# A nanobody against the UPF0102 protein COMX_03425

The target was COMX_03425, a UPF0102 protein from Commensalibacter. Its site comprised a helical face, a neighbouring strand with its approach loop, and the C-terminal segment.

Target sequence: MKNSNQKLGMFAYHKGLSAENIVANYLIKQQWNILHKRFHNPYGEIDLIAKKENLLLFVEVKARKKMNDALAAISLHQQKRLLKAASYYLEYHYPEIENVRFDLIAIDQLGQIEHFENIILTEN

Starting nanobody (VHH): QLQLVESGGGLVQAGGSMRLSCAASGTFRILWVGWHRQAPGKQRELVAKIDLDDIFYDDSVKGRFTISRDNTKNTVYLQMNSLKVEDTAVYYCAALVNGDGIKRYWGQGTQVTVSS

This is the structural model for those sequences.
């Protein structure tokens, strides 16, 4: 069994917190202001939307059985849907914001977090 | 830095047509590009956008305006037909680009005036 940090994460996860709620708390500790959880629009759902200063963050949350499971890269189709859903949110809620970022945050059954920043690839 | 330069605005009579152009300087991956407008005393509003493969139009311009993009010229166009006095506004090009971070850029705006 891992040390106390892993036990605390497992303990919080077992108290009925969803993966999105655990990740939201993690982001709050990183000084993010959580704007929306499970935001839905015609293009799909965004798991978390957060803001820090002049930066708007869109987060995909992935729950895994174990952190050593293969993390599939966010597929091109998933990236397109995330971009479209975020574009809708941006135009209707924050049309003047200049800086945007898309992150993937993975969480395992022990509550361990892995945070991948800037996941939108420049593939053409 | 990316620059967006609008052109093609001016004065036109109601019922007429006009085409706006927005040229992007530099080599950037454009994730989103579109047109907003701001009439006197009103908030800036989205008119049309190209969001990857999808095109959006505000209900007030559907059937009258057409947005298109020429990737070889790094230019986006707004063809405006059947213009109404209510279309009078400053039209702004905007783009969301992925370069050193994901950023939104605005053009300087071009005036469109529709006279009755």

All structures were computed, as was every judgement that binding rose, fell or held; nothing was measured. Each variant was made from the best design so far, the incumbent, and compared with it. Numbering runs sequentially along each chain, and residues are the nanobody's unless assigned to the target.

## CDR3 and its neighbouring loops

The first variant was L52A+G101A+I102T+R104I. L52 had rested on target K80 and L83, while G101 had no regular partner. I102 and R104 had paired backbones with target V100 and E98, and R104 also formed a salt bridge with target E91. As a result of these mutations, much predicted affinity was lost. No reliable pose emerged, and no single mutation could be blamed.

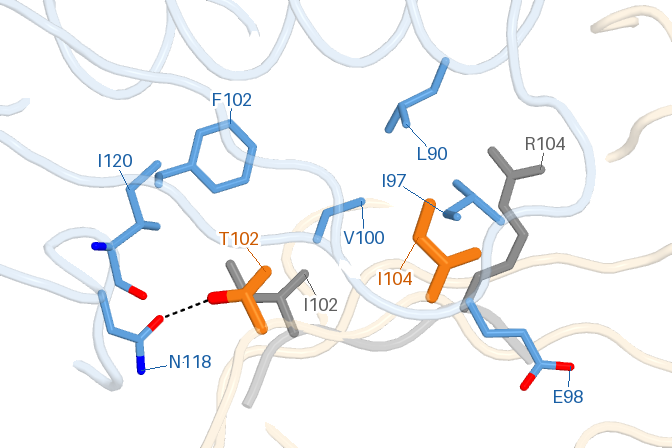
I102T and R104I near target E98, V100 and F102, with old side chains gray, new ones orange and target residues blue. Here and below, any dashes link polar atoms that lie close in one sampled model; only those that persist from model to model count as bonds in the text.

In L31Y+D51N+F56L+I102L, the old L31 had grazed target L83, D51 had leaned on target K84, F56 had no lasting contact, and I102 had nestled against target V100, F102 and I120. So edited, the nanobody was predicted to bind less strongly. It could not be placed with confidence, leaving the cause open.

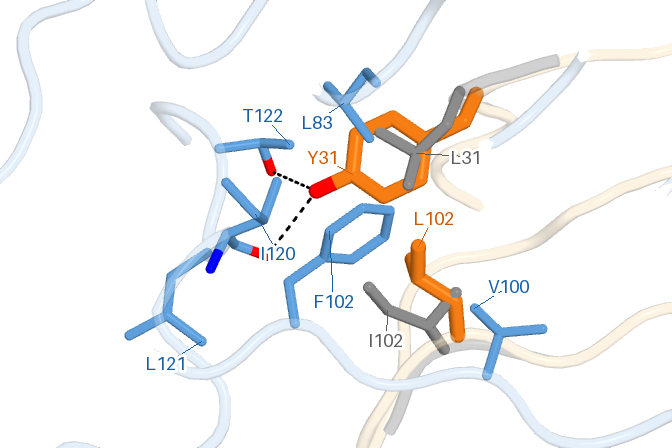
I102L and L31Y with target L83, V100, F102 and I120.

N98E changed a CDR3 residue that hydrogen-bonded to the backbone of target I120 and touched target T122. Binding was likely to be comparable, by prediction, and the incumbent stayed. The glutamate hydrogen-bonded to target T122, perhaps trading one polar contact for another.

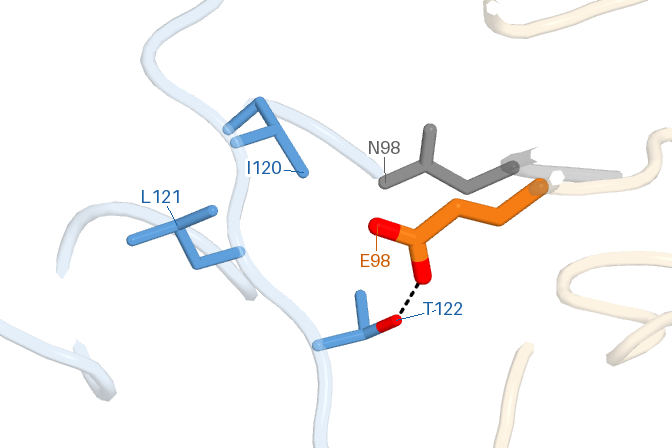
N98E beside target I120, L121 and T122.

N98T+I102T replaced that asparagine along with the isoleucine lying on target V100, F102 and I120. Predicted affinity was neither gained nor lost, and the pair was not kept. Both threonines made only glancing contacts, but nanobody L96 now lay against target V100, which may have compensated.

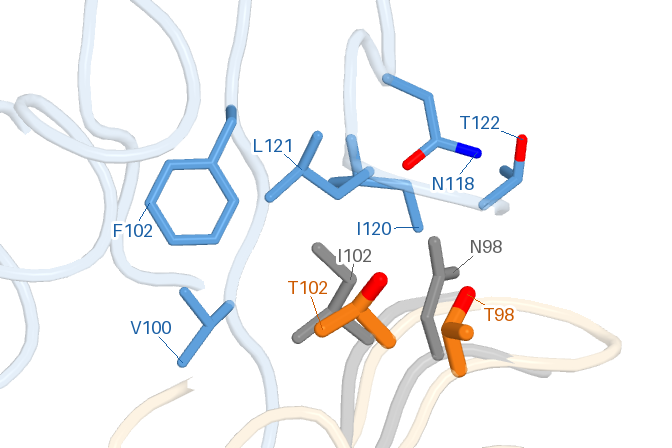
I102T and N98T with target V100, F102, I120 and T122.

D51N+L52Y+I102R+R104T altered two CDR2 residues lying against target K80, L83 and K84, and the two CDR3 residues paired with target V100 and E98. The nanobody was expected to bind far less strongly, and no dependable pose was found. Losing the R104 salt bridge was one plausible cause among several.

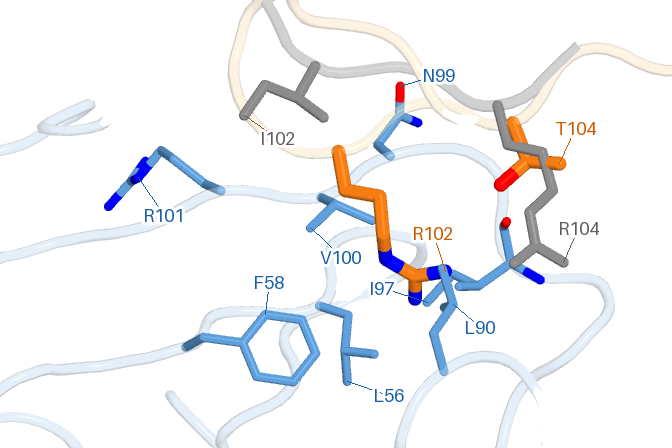
I102R and R104T, with the variant laid onto the earlier design's pose, near target L90, I97, N99, V100 and R101.

## Around the target helix

W32G removed a CDR1 side chain that hydrogen-bonded to target S87 and pressed on target E91. Modelled binding was better, and this variant became the incumbent. Glycine made no stable contact itself, but nanobody K49 gained a salt bridge to target E91, and L31 settled on target L83. The bulky indole had probably kept its neighbours from seating well.

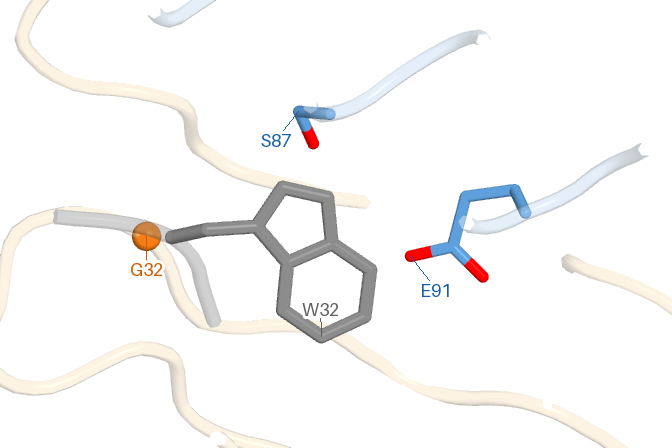
W32G opposite target S87 and E91.

V97A+R104I lay in CDR3. V97 had no persistent contact, whereas R104 touched target L90 and P95, bridged to target E91 and hydrogen-bonded to the target's loop backbone. The result was a large loss of computed affinity. There was no trustworthy pose to inspect, though the arginine's former contacts made it the likelier cause.

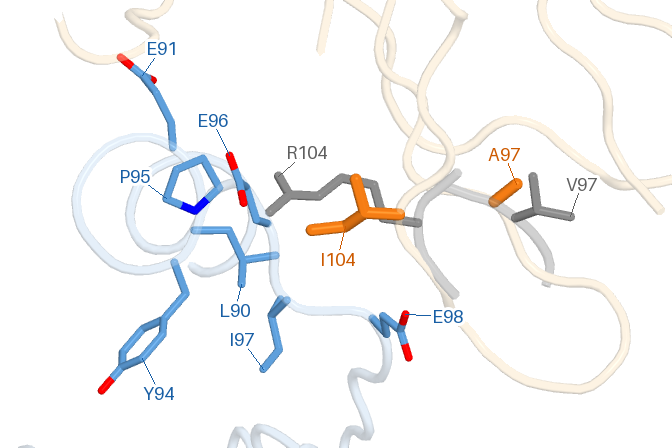
R104I and V97A with target L90, E91, P95 and E98.

L52D put a carboxylate where the CDR2 leucine had lain on target K80 and L83. With this mutation, the nanobody was predicted to bind less strongly, and its placement became uncertain. In this background, a possible charge pair with the lysine apparently did not repay the lost nonpolar contact.

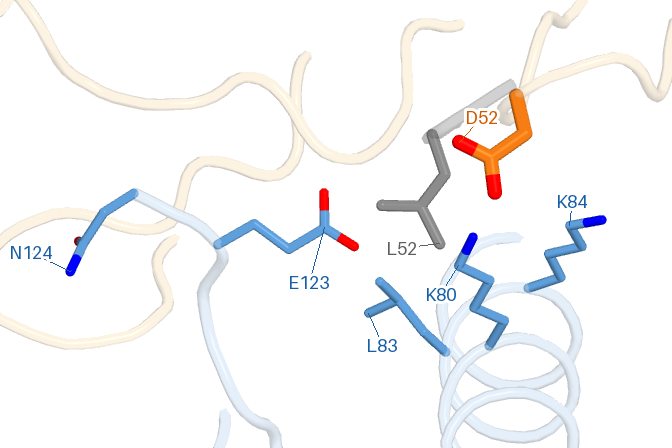
L52D near target K80, L83 and K84.

L96Y+N98T changed two CDR3 residues that only brushed the target, L96 at target L83 and N98 at target I120 through T122. Predicted binding was far poorer, with no convincing pose. Since N98T had been tolerated alongside I102T, crowding by the larger tyrosine seemed the more probable explanation.

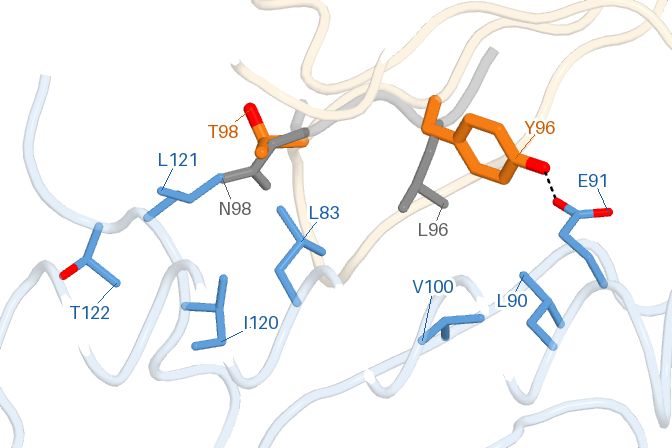
N98T and L96Y with target L83, L90, V100 and I120.

D54K reversed the charge of a CDR2 residue that lay against target K84 and formed a salt bridge with it. As a result, modelled affinity fell sharply. No reliable complex was obtained, but the likely reason was that attraction to the lysine had become repulsion.

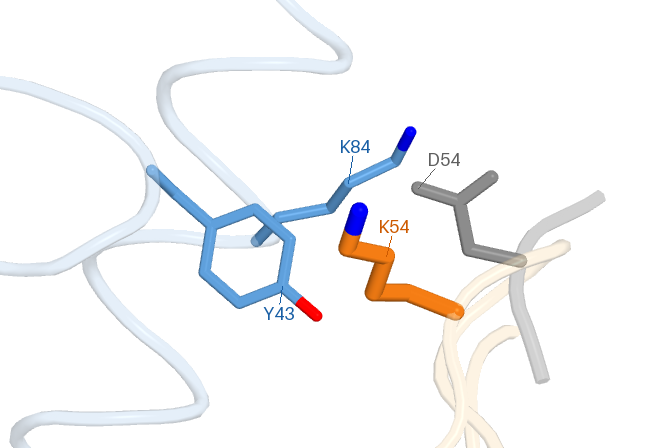
D54K with target Y43 and K84.

D51I replaced a CDR2 aspartate that, in the incumbent, hydrogen-bonded to target S87. The edited nanobody was expected to bind more strongly, and D51I was carried forward with W32G. Isoleucine fitted against target L83, K84 and S87. A leucine and the aliphatic stem of a lysine offer a greasy surface, which presumably suited a branched hydrocarbon better than a carboxylate.

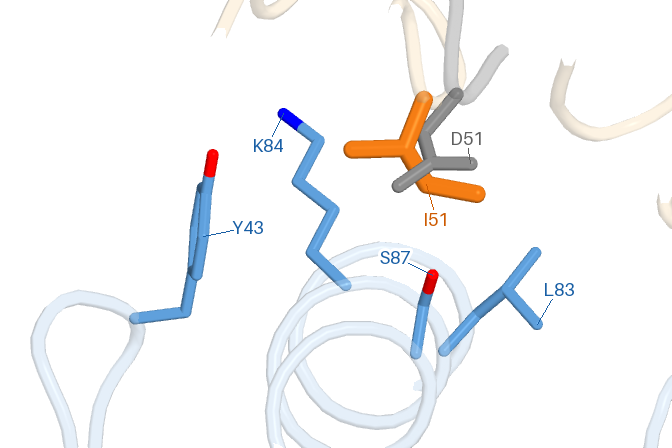
D51I with target L83, K84 and S87.

L52A+R104T shortened both the leucine on target K80, L83 and K84 and the arginine engaging target L90, E91, P95 and E98. Binding was computed to be poorer. Alanine kept both target lysines, but threonine scarcely reached target I97 and E98, and framework H36 lost its hydrogen bond to target E91. The damage appeared to centre on position 104.

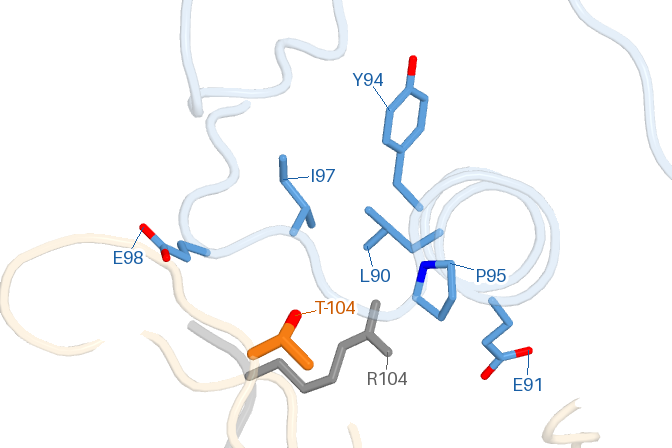
R104T near target L90, E91, P95 and E98.

L52A was then made alone, trimming the same leucine on the target helix. Predicted affinity neither rose nor fell appreciably, so the incumbent stood. Alanine still touched target K80 and K84, and the contact with target L83 seemed dispensable here. That pointed to R104T as the cause of the preceding loss.

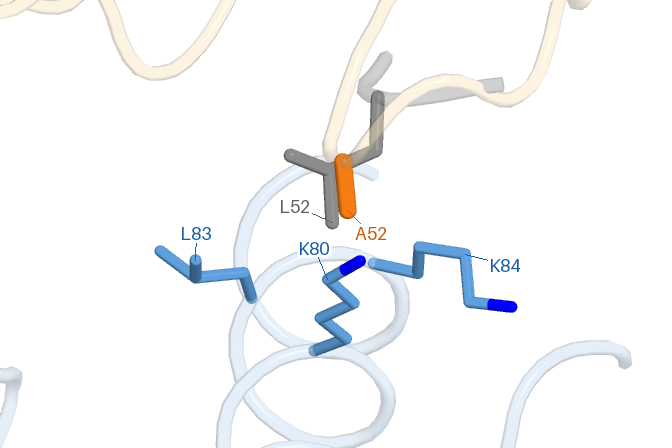
L52A beside target K80, L83 and K84.

G32F+L52D+G101D+K103R spanned all three CDRs. Neither glycine had a regular partner, L52 lay on target K80, L83 and K84, and K103 skimmed target E98 and N99. This nanobody was predicted to bind more strongly, and all four mutations entered the incumbent.

F32 covered target S87 and L90, D52 formed a salt bridge with target K80, and R103 formed another with target E98; D101 found no partner. The phenyl ring may have filled space that tryptophan had fitted awkwardly. L52D had been unfavourable alone, so its effect probably depended on context, perhaps because I51 now covered target L83. None of the four could be credited separately.

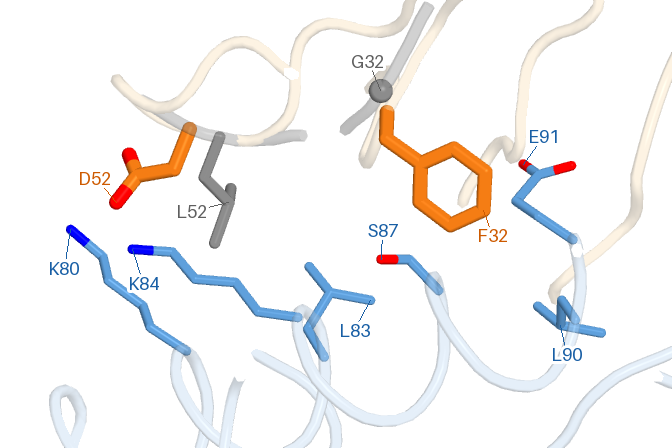
L52D and G32F with target K80, K84, S87 and L90.

## The target strand and its flanks

R104I, on its own, removed the arginine that bridged to target E91 and hydrogen-bonded to the backbones of target P95 and E98. Modelled binding was poorer. Isoleucine preserved the backbone pairing with target E98 but lost the other two bonds. The guanidinium group therefore seemed to matter, and a renewed salt bridge from nanobody K49 to target E91 did not make up for it.

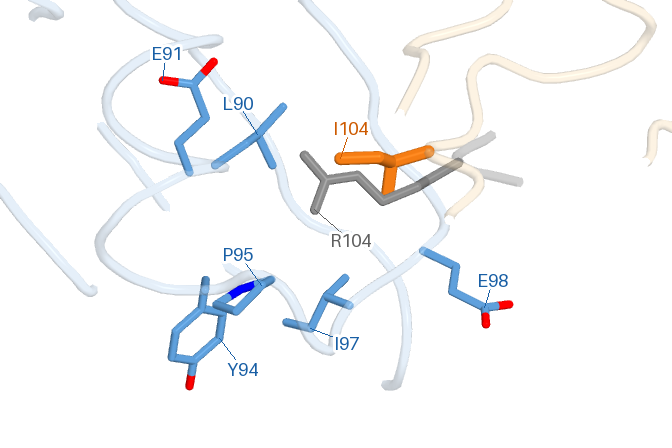
R104I with target E91, P95 and E98.

N98M+I102D changed an asparagine loosely touching target I120 and L121 and the isoleucine on target V100, F102 and I120. A great deal of predicted affinity was lost. Methionine reached target T122, while aspartate held on to target V100, backbone pairing included, but gave up target F102 and I120. As threonine had been tolerated at both positions, a charge in this hydrophobic patch was the likely fault, although it was not isolated.

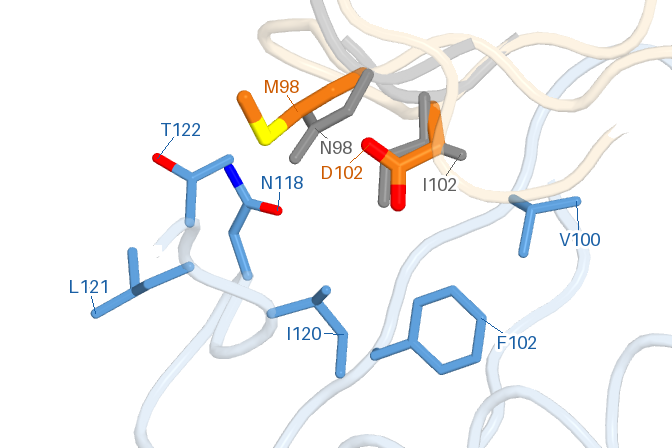
I102D and N98M with target V100, F102, I120 and T122.

F32L+R103S replaced the ring on target S87 and L90 and the arginine paired with target E98. The resulting nanobody was expected to bind less strongly. Leucine only grazed target S87, serine hydrogen-bonded to target N99, and R104 lost its salt bridge to target E91. Reduced packing, lost charge pairs or both could have been responsible.

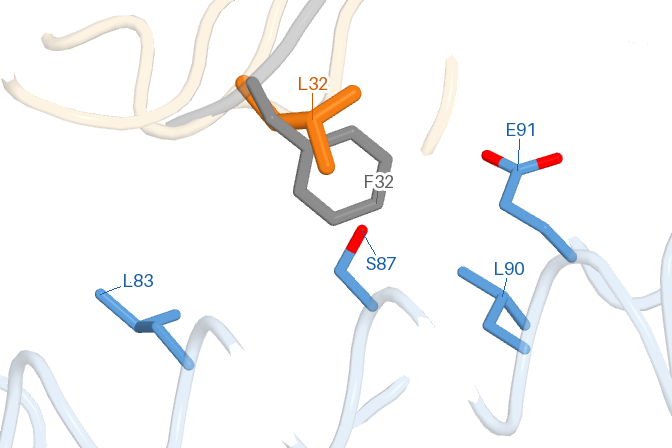
F32L near target L83, S87, L90 and E91.

## Toward the target's C-terminus

D100G removed a CDR3 side chain with no consistent target contact. Computed binding was comparable, and the mutation was not retained. The glycine backbone hydrogen-bonded to target N118, apparently with little net benefit.

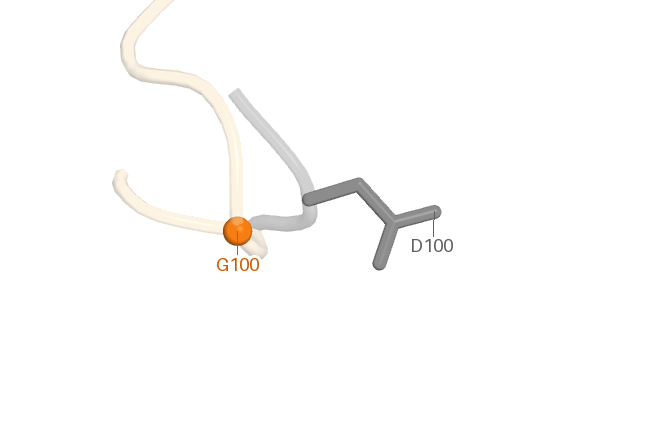
D100G, with no target residue close enough to be drawn.

R29T+V97A changed a CDR1 arginine that hydrogen-bonded to the backbone of target L121 and a CDR3 valine without a stable partner. As a result, predicted affinity was gained, and the variant became the incumbent. Threonine just brushed target N124, alanine made no lasting contact, and nanobody F32 extended onto target L83, while R104 lost its bond to target P95. These contacts did not clearly explain the gain.

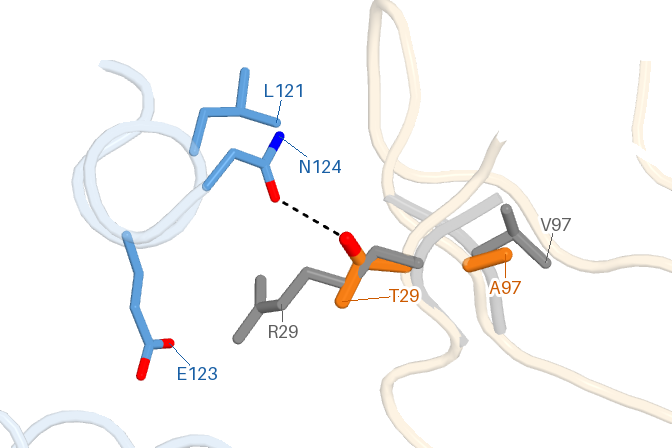
R29T and V97A with target L121, E123 and N124.

## The whole interface

The best design carried R29T+W32F+D51I+L52D+V97A+G101D+K103R relative to the start. It was predicted to bind far better than the starting nanobody, although confidence in its modelled interface was only moderate.

Final sequence: QLQLVESGGGLVQAGGSMRLSCAASGTFTILFVGWHRQAPGKQRELVAKIIDDDIFYDDSVKGRFTISRDNTKNTVYLQMNSLKVEDTAVYYCAALANGDDIRRYWGQGTQVTVSS

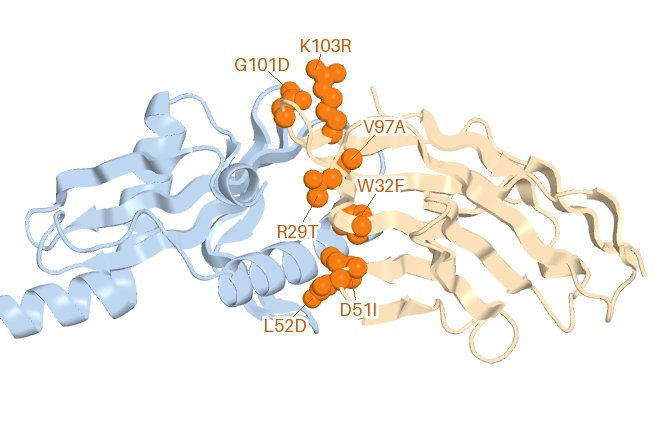
The final complex, with the target pale blue, the nanobody pale orange and side chains that differ from the start as orange spheres.

Along the helix, the predictions favoured a nonpolar centre with charged edges. Isoleucine at 51 and leucine at 31 covered target L83, and phenylalanine at 32 spanned target L83, S87 and L90, though that ring was only tested alongside other mutations. Aspartates at 52 to 54 met target K80 and K84. The case for an acid was clearest at 54, while at 52 it depended on the background. Framework H36, L46 and K49 completed the contacts with target E91 and S87.

Along the strand and its loop, the predictions favoured CDR3 backbone pairing with target E98 and V100, an uncharged residue such as isoleucine at 102, and arginine at 104 to reach target E91. Every variant lacking that arginine fared worse. They also disfavoured lysine at 54 and tryptophan at 32 and, less certainly because these came in combinations, tyrosine at 96 and a charge at 102.